Biochemist: The target is a putative endonuclease from Bacteroidota: MACYFYILRSARLDKFYVGHTCEDLEERIRKHLSNHSGFTAKSKDWELVYHEEFSDKGAAYFRERTVKAWKSKKKINDLINSIG

The starting binder is a nanobody, numbered sequentially along its chain: QVQLVESGGGLVQAGGSLRLSCAASGFTVSTSNLGWYRQAPGKQRELVAAIFSGGIITYADFVKGRFTISRGNAKNTVYLQMNSLSVEDTAVYYCATLQEYPSGRGAKVYWGQGTQVTVSS

Structure prediction before any mutation:
């Protein structure tokens, strides 16, 4: 089963959204863009800017929480733009 | 090489307590991201508790104050104190660590082999 850690960016809001899903990633993003409540409902310009695949929901969630614990836009930008 | 060895599981009556231990080798627990997960038969593995390198602790909603995650720095071990156990807590409990690649791009999660917790009514 494929699960994902992912990062969305809204240029309009100058914000990131960090999440995980075991749904098809395109379907999950479509739900964010049609959302009428919650954090991502604040804009319609959310774009997927980064993702990592995991074989397990627990692993994807663990990665999400680790990245959220950074509390740093700079580190998130570094991750997205890293030459890996 | 990263290794995690869980212990402390077993059979306990409802309302009872158990303390799980996860002995770590190949990395330093005090500066790492560690978590406890559980998996009941036919269910997906789910987070129970996590402690992050910055000291932040997270618990799953179903824990409701019954469990406590902690580190034992001198023994390079992470613990899960489990109180007020119920039948719904019956599962294999896994210790896990998330290790970021040196580049910072990507991460690998290492899992222990698990320890069985069985709560009888």
């Amino acid at each position: 089963m494929a699960c994902y850690f992912y990062i969305l960016r809204s240029a309009r809001l100058d914000k990131f959204y960090v999440g995980h899903t075991c749904e098809d990633l395109e379907e999950r993003i479509r739900k964010h863009l049609s959302n009428h409540s919650g954090f991502t409902a604040k804009s319609k310009d959310w774009e997927l800017v980064y993702h990592e695949e995991f074989s397990d929901k627990g692993a994807a969630y663990f990665r999400e929480r680790t990245v959220k614990a950074w509390k740093s836009k700079k580190k998130i930008n570094d991750l997205i733009n890293s030459i890996g | 090489q990263v290794q995690l060895v869980e212990s402390g599981g077993g059979l306990v009556q409802a309302g009872g307590s158990l303390r799980l231990s996860c002995a770590a080798s190949g990395f330093t627990v005090s500066t790492s991201n560690l978590g406890w997960y559980r998996q009941a038969p036919g269910k997906q593995r789910e987070l129970v508790a996590a402690i992050f390198s910055g000291g932040i602790i997270t618990y799953a909603d179903f824990v409701k104050g019954r469990f406590t995650i902690s580190r034992g720095n001198a023994k390079n071990t992470v613990y899960l104190q489990m109180n007020s156990l119920s039948v719904e807590d019956t599962a294999v409990y896994y210790c896990a660590t998330l290790q970021e690649y040196p580049s910072g791009r990507g991460a690998k999660v290492y899992w222990g082999q698990g320890t069985q917790v069985t709560v009888s009514s």

Where does it sit?

Structural biologist: Mostly on a helical stretch of the target from K57 to W70, with Y50 and E52 on a nearby strand. Binder N33, Y37, F52, A96, L98 and V109 surround target F62. Binder E100 forms a salt bridge with target R63, and binder R45 another with target D56. None of these nanobodies has been made or assayed; structures and outcomes alike are computed.

Biochemist: Each step is compared with the working design, the best so far. What does L98F/R105K do to the start?

Structural biologist: It ranks lower. Binder L98 lies against target F62, R63 and T66, while binder R105 touches target Y50 and hydrogen-bonds to the backbone of target S82. The variant has no reliable placement. A rigid ring may crowd the helix, or lysine may miss arginine's contacts, but these CDR3 mutations aren't separated here.

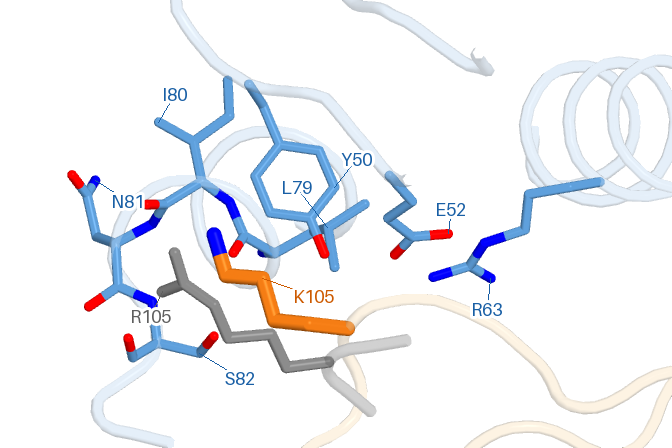
R105K overlaid on the earlier pose near target Y50 and S82, with the old side chain gray, the new one orange and target residues blue. These views use one predicted model apiece and draw its polar contacts as dashes; the text goes by what most predictions agree on, which may be fewer bonds.

Biochemist: And G35N/A107S?

Structural biologist: Also lower, so the start stays. Binder G35, in CDR1, grazes target F62, and binder A107, in CDR3, rests on target R63. Both become larger and polar, which could be costly without hydrogen-bond partners, though the new pose is too uncertain to tell.

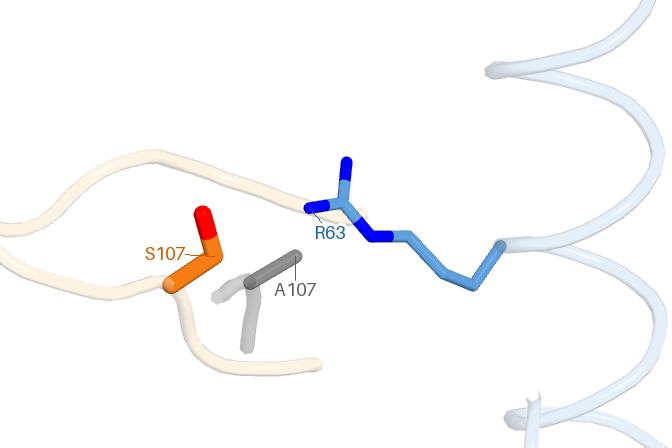
A107S superimposed on the earlier pose beside target R63.

Biochemist: What about G35A alone?

Structural biologist: That ranks higher and becomes the working design. Where glycine hardly reaches target F62, alanine packs against it. The added methyl probably fills a small gap beside the ring without burying a polar group.

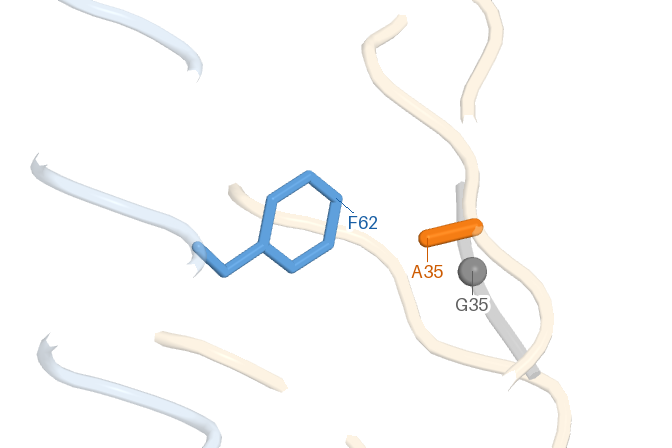
G35A beside target F62.

Biochemist: How does G104E/G106E fare?

Structural biologist: It ranks lower. In the binder's CDR3, G104 skims target R63, L79 and S82, and the backbone of G106 hydrogen-bonds to target E52. The variant can't be placed with confidence. Glutamate might be repelled by E52, or the loop may need backbone angles that glycine adopts most easily.

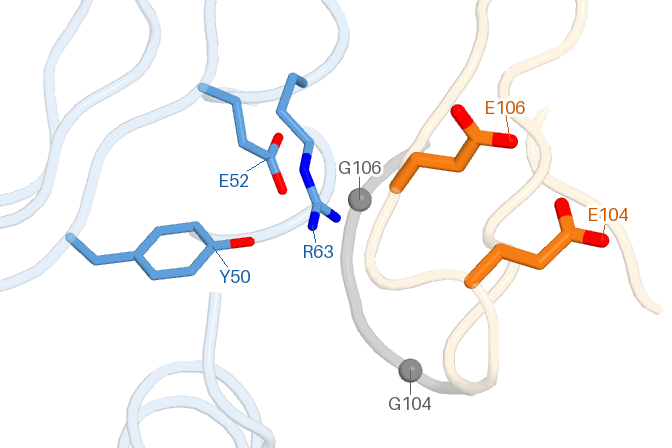
G104E/G106E with target Y50, E52 and R63.

Biochemist: And I56T/G104R?

Structural biologist: Higher, and both mutations carry forward. Binder I56, in CDR2, touches target A69 and K71 in the working design, whereas threonine keeps no consistent contact. Binder R104 brushes target R63, W70, K75 and L79. Such light contacts don't explain the gain, and neither mutation can take the credit alone.

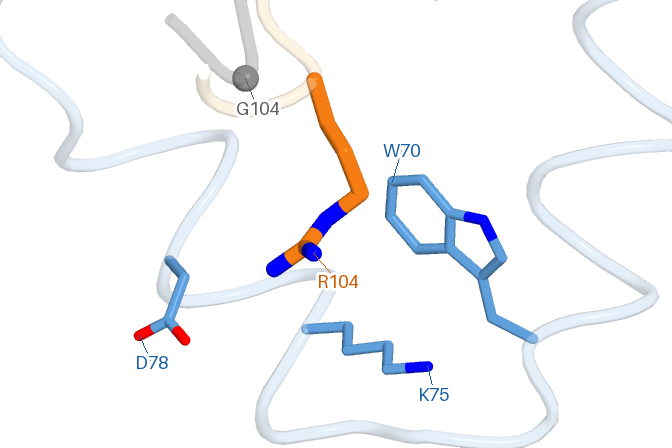
G104R near target W70, K75 and D78.

Biochemist: What happens with R104Y?

Structural biologist: The design ranks lower, so arginine stays. Tyrosine trades faint contacts with target W70 and K75 for equally faint ones with Y50 and S82. Arginine's charge or flexibility may suit this edge of the site better, but the contacts don't settle it.

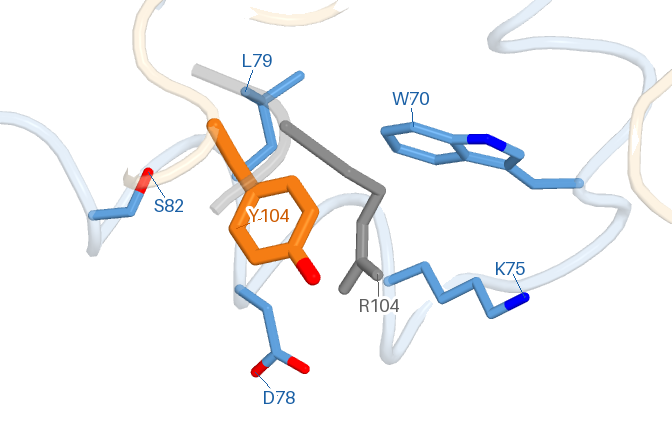
R104Y with target W70, K75, L79 and S82.

Biochemist: What about E100W, in CDR3?

Structural biologist: It ranks far lower. Tryptophan removes the carboxylate that pairs with target R63, and no dependable pose remains. Losing the salt bridge is a likely cause, perhaps compounded by the bulky indole.

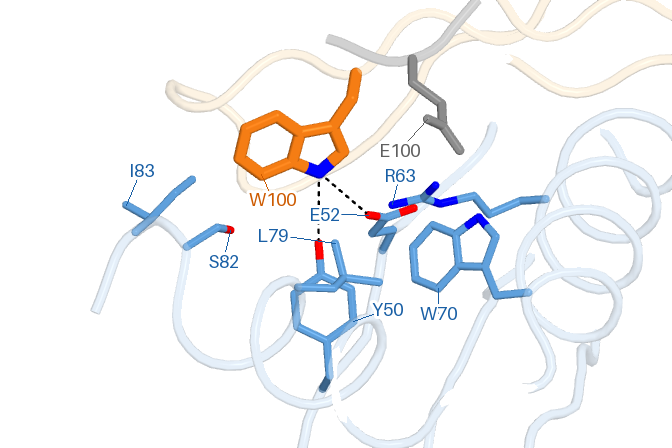
E100W near target E52, R63 and W70.

Biochemist: And T56W/R104D?

Structural biologist: Far lower as well. Binder T56 has no lasting contact and R104 only glancing ones, yet the variant has no clear position on the target. Lost contacts explain little here; a large ring in CDR2 or the charge reversal in CDR3 could be responsible.

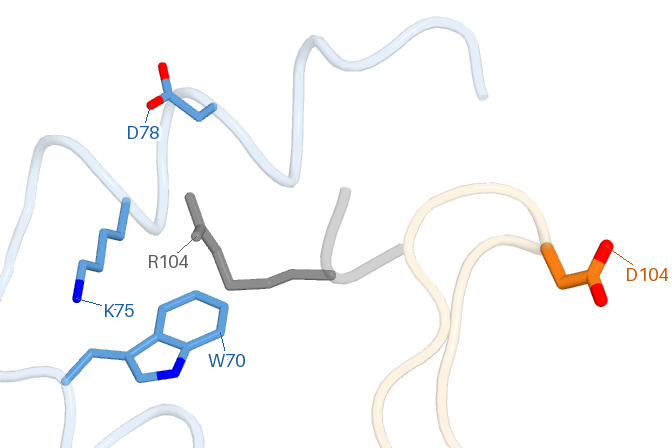
R104D overlaid on the earlier pose near target W70, K75 and D78.

Biochemist: How does T58S compare?

Structural biologist: It ranks about the same, and the working design keeps threonine. Binder T58, in CDR2, doesn't steadily touch the target, while serine hydrogen-bonds to target R65. That bond may merely replace ones both partners would make with water.

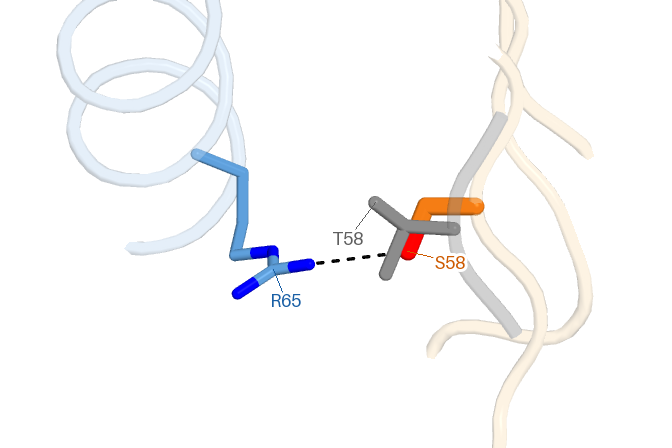
T58S beside target R65.

Biochemist: What does R104V/G106Y do?

Structural biologist: That pair ranks far lower. The light contacts of binder R104 disappear, as does the backbone hydrogen bond from binder G106 to target E52, and neither replacement holds on to the target. A branched side chain and a ring may reshape the loop, though their effects can't be separated.

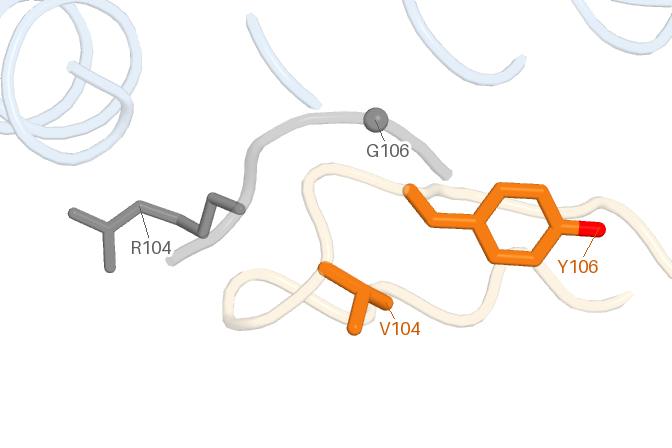
R104V/G106Y, with the old binder superimposed on the new pose.

Biochemist: And R105M by itself?

Structural biologist: Lower. In the working design, binder R105 lies against target S82; methionine only grazes target Y50, S82 and G84. It keeps much of arginine's length but lacks the charged, hydrogen-bonding tip, which may help seat this part of CDR3.

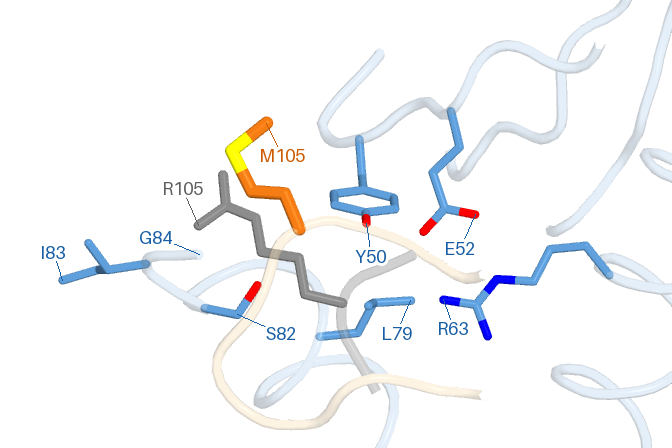
R105M near target Y50, S82 and G84.

Biochemist: What about T58Q?

Structural biologist: This step ranks higher, and Q58 joins the working design. Where threonine has no regular partner, glutamine hydrogen-bonds to target Y61 and R65 and also lies along R65. Serine bonds to R65 without a gain, so the benefit plausibly comes from glutamine's longer reach, which adds Y61 and the packing.

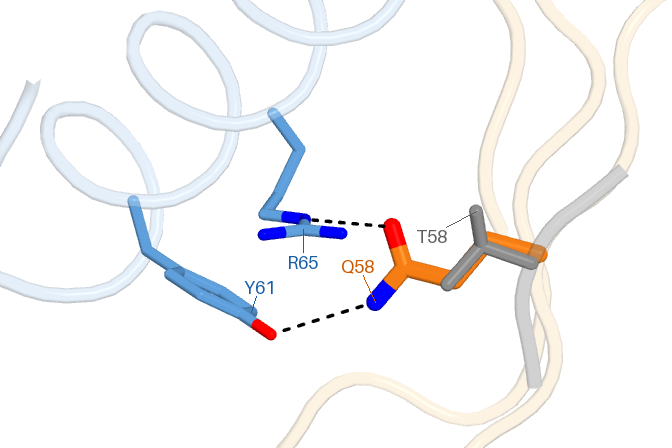
T58Q with target Y61 and R65.

Biochemist: How does A35G/Q58T come out?

Structural biologist: Far lower. Binder position 35 loses its close fit with target F62, and position 58 its bonds to target Y61 and R65. Binder Y37 gains contact with F62, and binder R105 a hydrogen bond to the backbone of target I80, but these evidently don't compensate. That agrees with the separate G35A and T58Q steps.

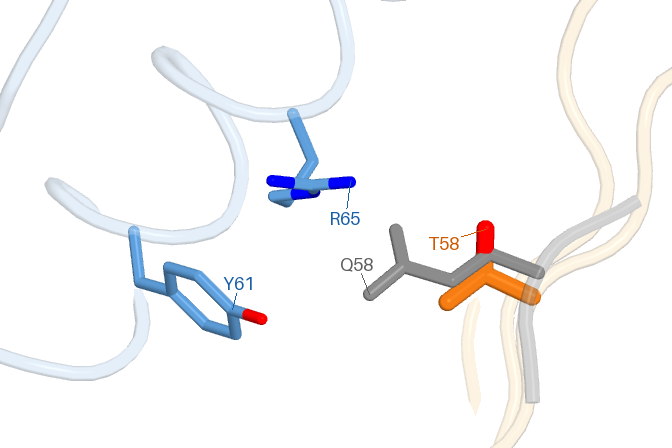
Q58T with target Y61 and R65.

Biochemist: And E100Y?

Structural biologist: It ranks far lower, with no trustworthy pose. Tyrosine can hydrogen-bond, but it offers target R63 no negative charge. Like tryptophan, it points to the salt bridge, although both replacements are aromatic, so charge and size remain entangled.

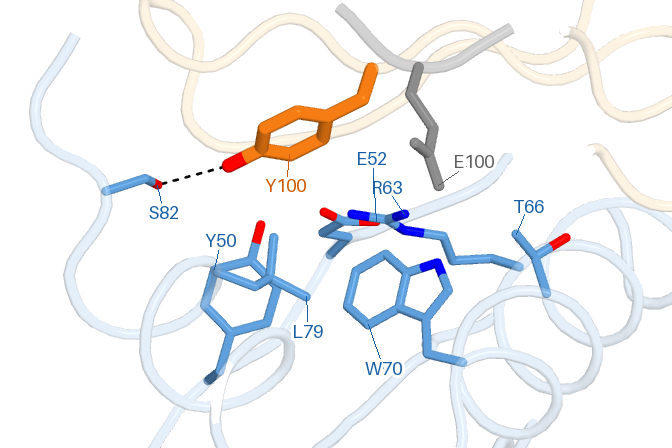
E100Y near target R63, T66 and W70.

Biochemist: What happens with T97F, in CDR3?

Structural biologist: The ranking is essentially unchanged, so T97 stays. Either residue only skims target F62, suggesting that this side chain points mostly away from the interface. Binder E100 picks up a hydrogen bond to target W70, with no evident net benefit.

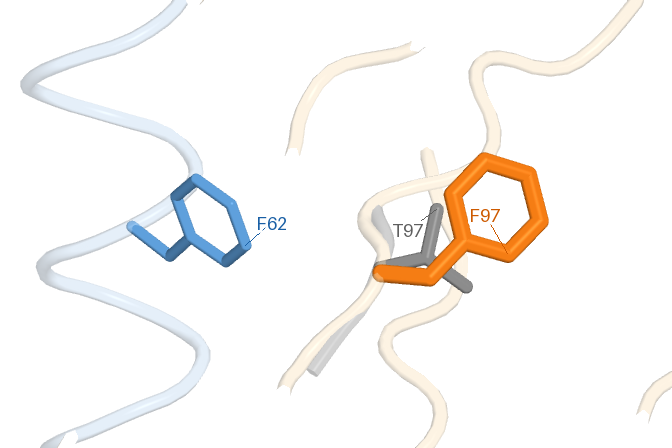
T97F near target F62.

Biochemist: And T97V/L98A?

Structural biologist: That ranks far lower, and its placement is uncertain. Alanine is probably too short to span target F62, R63 and T66 as binder L98 does. Since position 97 tolerates phenylalanine, L98A is the likelier cause, but no variant isolates it.

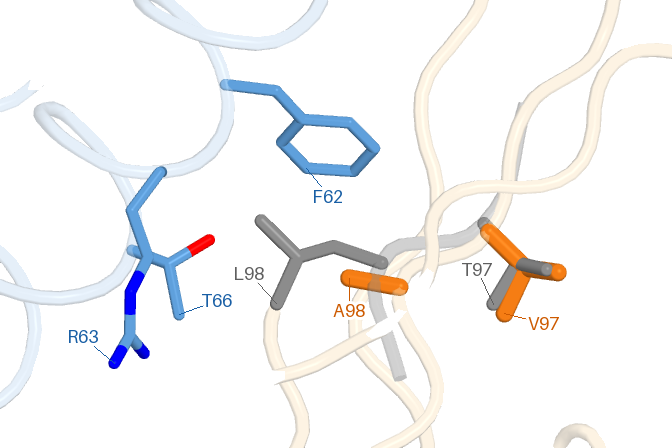
T97V/L98A overlaid on the earlier pose with target F62, R63 and T66.

Biochemist: How does F52T/E100M fare?

Structural biologist: Far lower, again without a reliable pose. Binder F52, in CDR2, covers target F62, R65, T66 and A69, a surface that threonine is unlikely to match. Methionine also can't keep binder E100's salt bridge to target R63. Either loss, or both, could account for the drop.

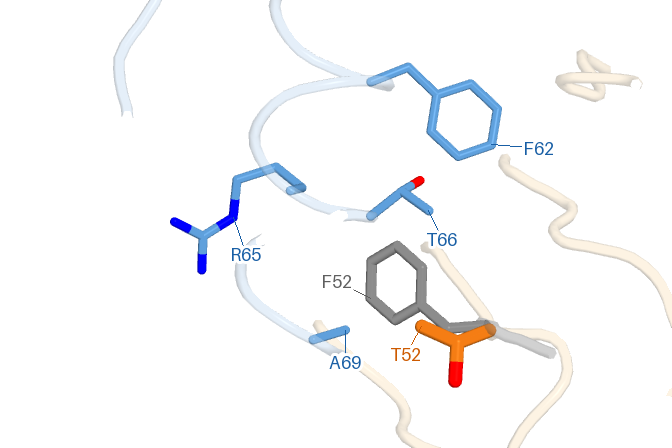
F52T superimposed on the earlier pose with target F62, R65, T66 and A69.

Biochemist: What about A35R?

Structural biologist: It ranks far lower, and alanine stays. Binder A35 fits against target F62, where a long, charged side chain probably finds neither room nor a partner. That is an inference from the old contact, since the variant has no convincing placement.

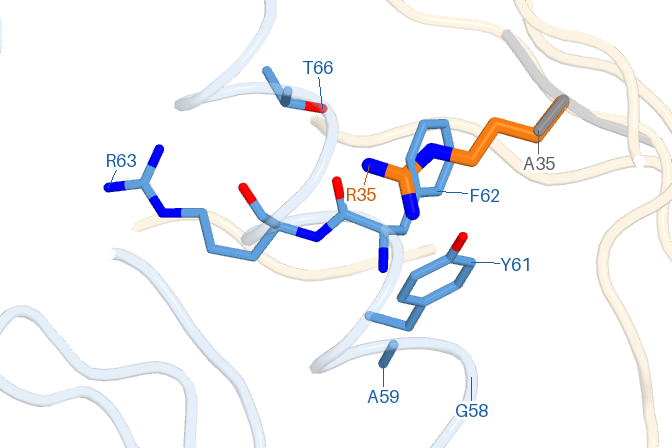
A35R overlaid on the earlier pose near target Y61, F62 and R63.

Biochemist: Which design is best overall?

Structural biologist: The one carrying G35A/I56T/T58Q/G104R: QVQLVESGGGLVQAGGSLRLSCAASGFTVSTSNLAWYRQAPGKQRELVAAIFSGGTIQYADFVKGRFTISRGNAKNTVYLQMNSLSVEDTAVYYCATLQEYPSRRGAKVYWGQGTQVTVSS

It ranks far higher than the start, and its interface is predicted with moderate confidence.

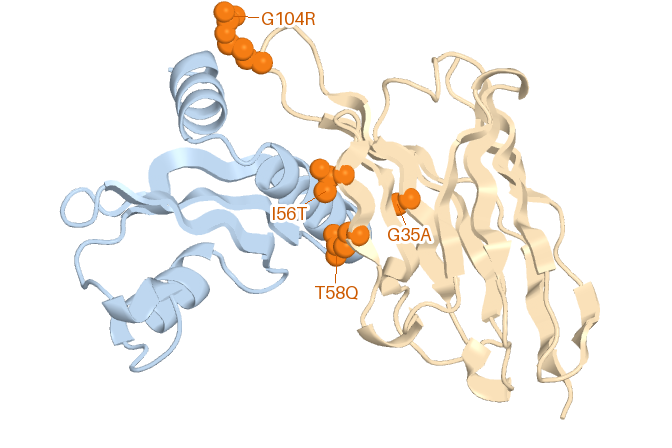
The whole final complex, with the target pale blue, the binder pale orange and side chains that differ from the start as orange spheres.

Biochemist: So what does this target want from a binder?

Structural biologist: The predictions favor a close, largely nonpolar fit around target F62, supplied by binder N33, A35, F52, A96, L98 and V109. Alanine does best of the residues tried at 35. An aromatic ring at 52 and leucine at 98 look worth keeping, though that evidence comes from paired mutations. The binder's framework extends the surface, with Y37 and W111 against target G58, and L47 against target Y61.

Around that core, they favor matched polar groups: glutamate at binder 100 for target R63, and glutamine at binder 58 for target Y61 and R65. In CDR3, arginine is preferred to tyrosine at 104 and to methionine at 105, although neither position is central to the final interface. Position 97 appears more tolerant.

They argue against aromatic residues at binder 100 and large or polar ones at 35. Less directly, from paired mutations, they also discourage acidic residues at 104 and replacing the glycine at 106.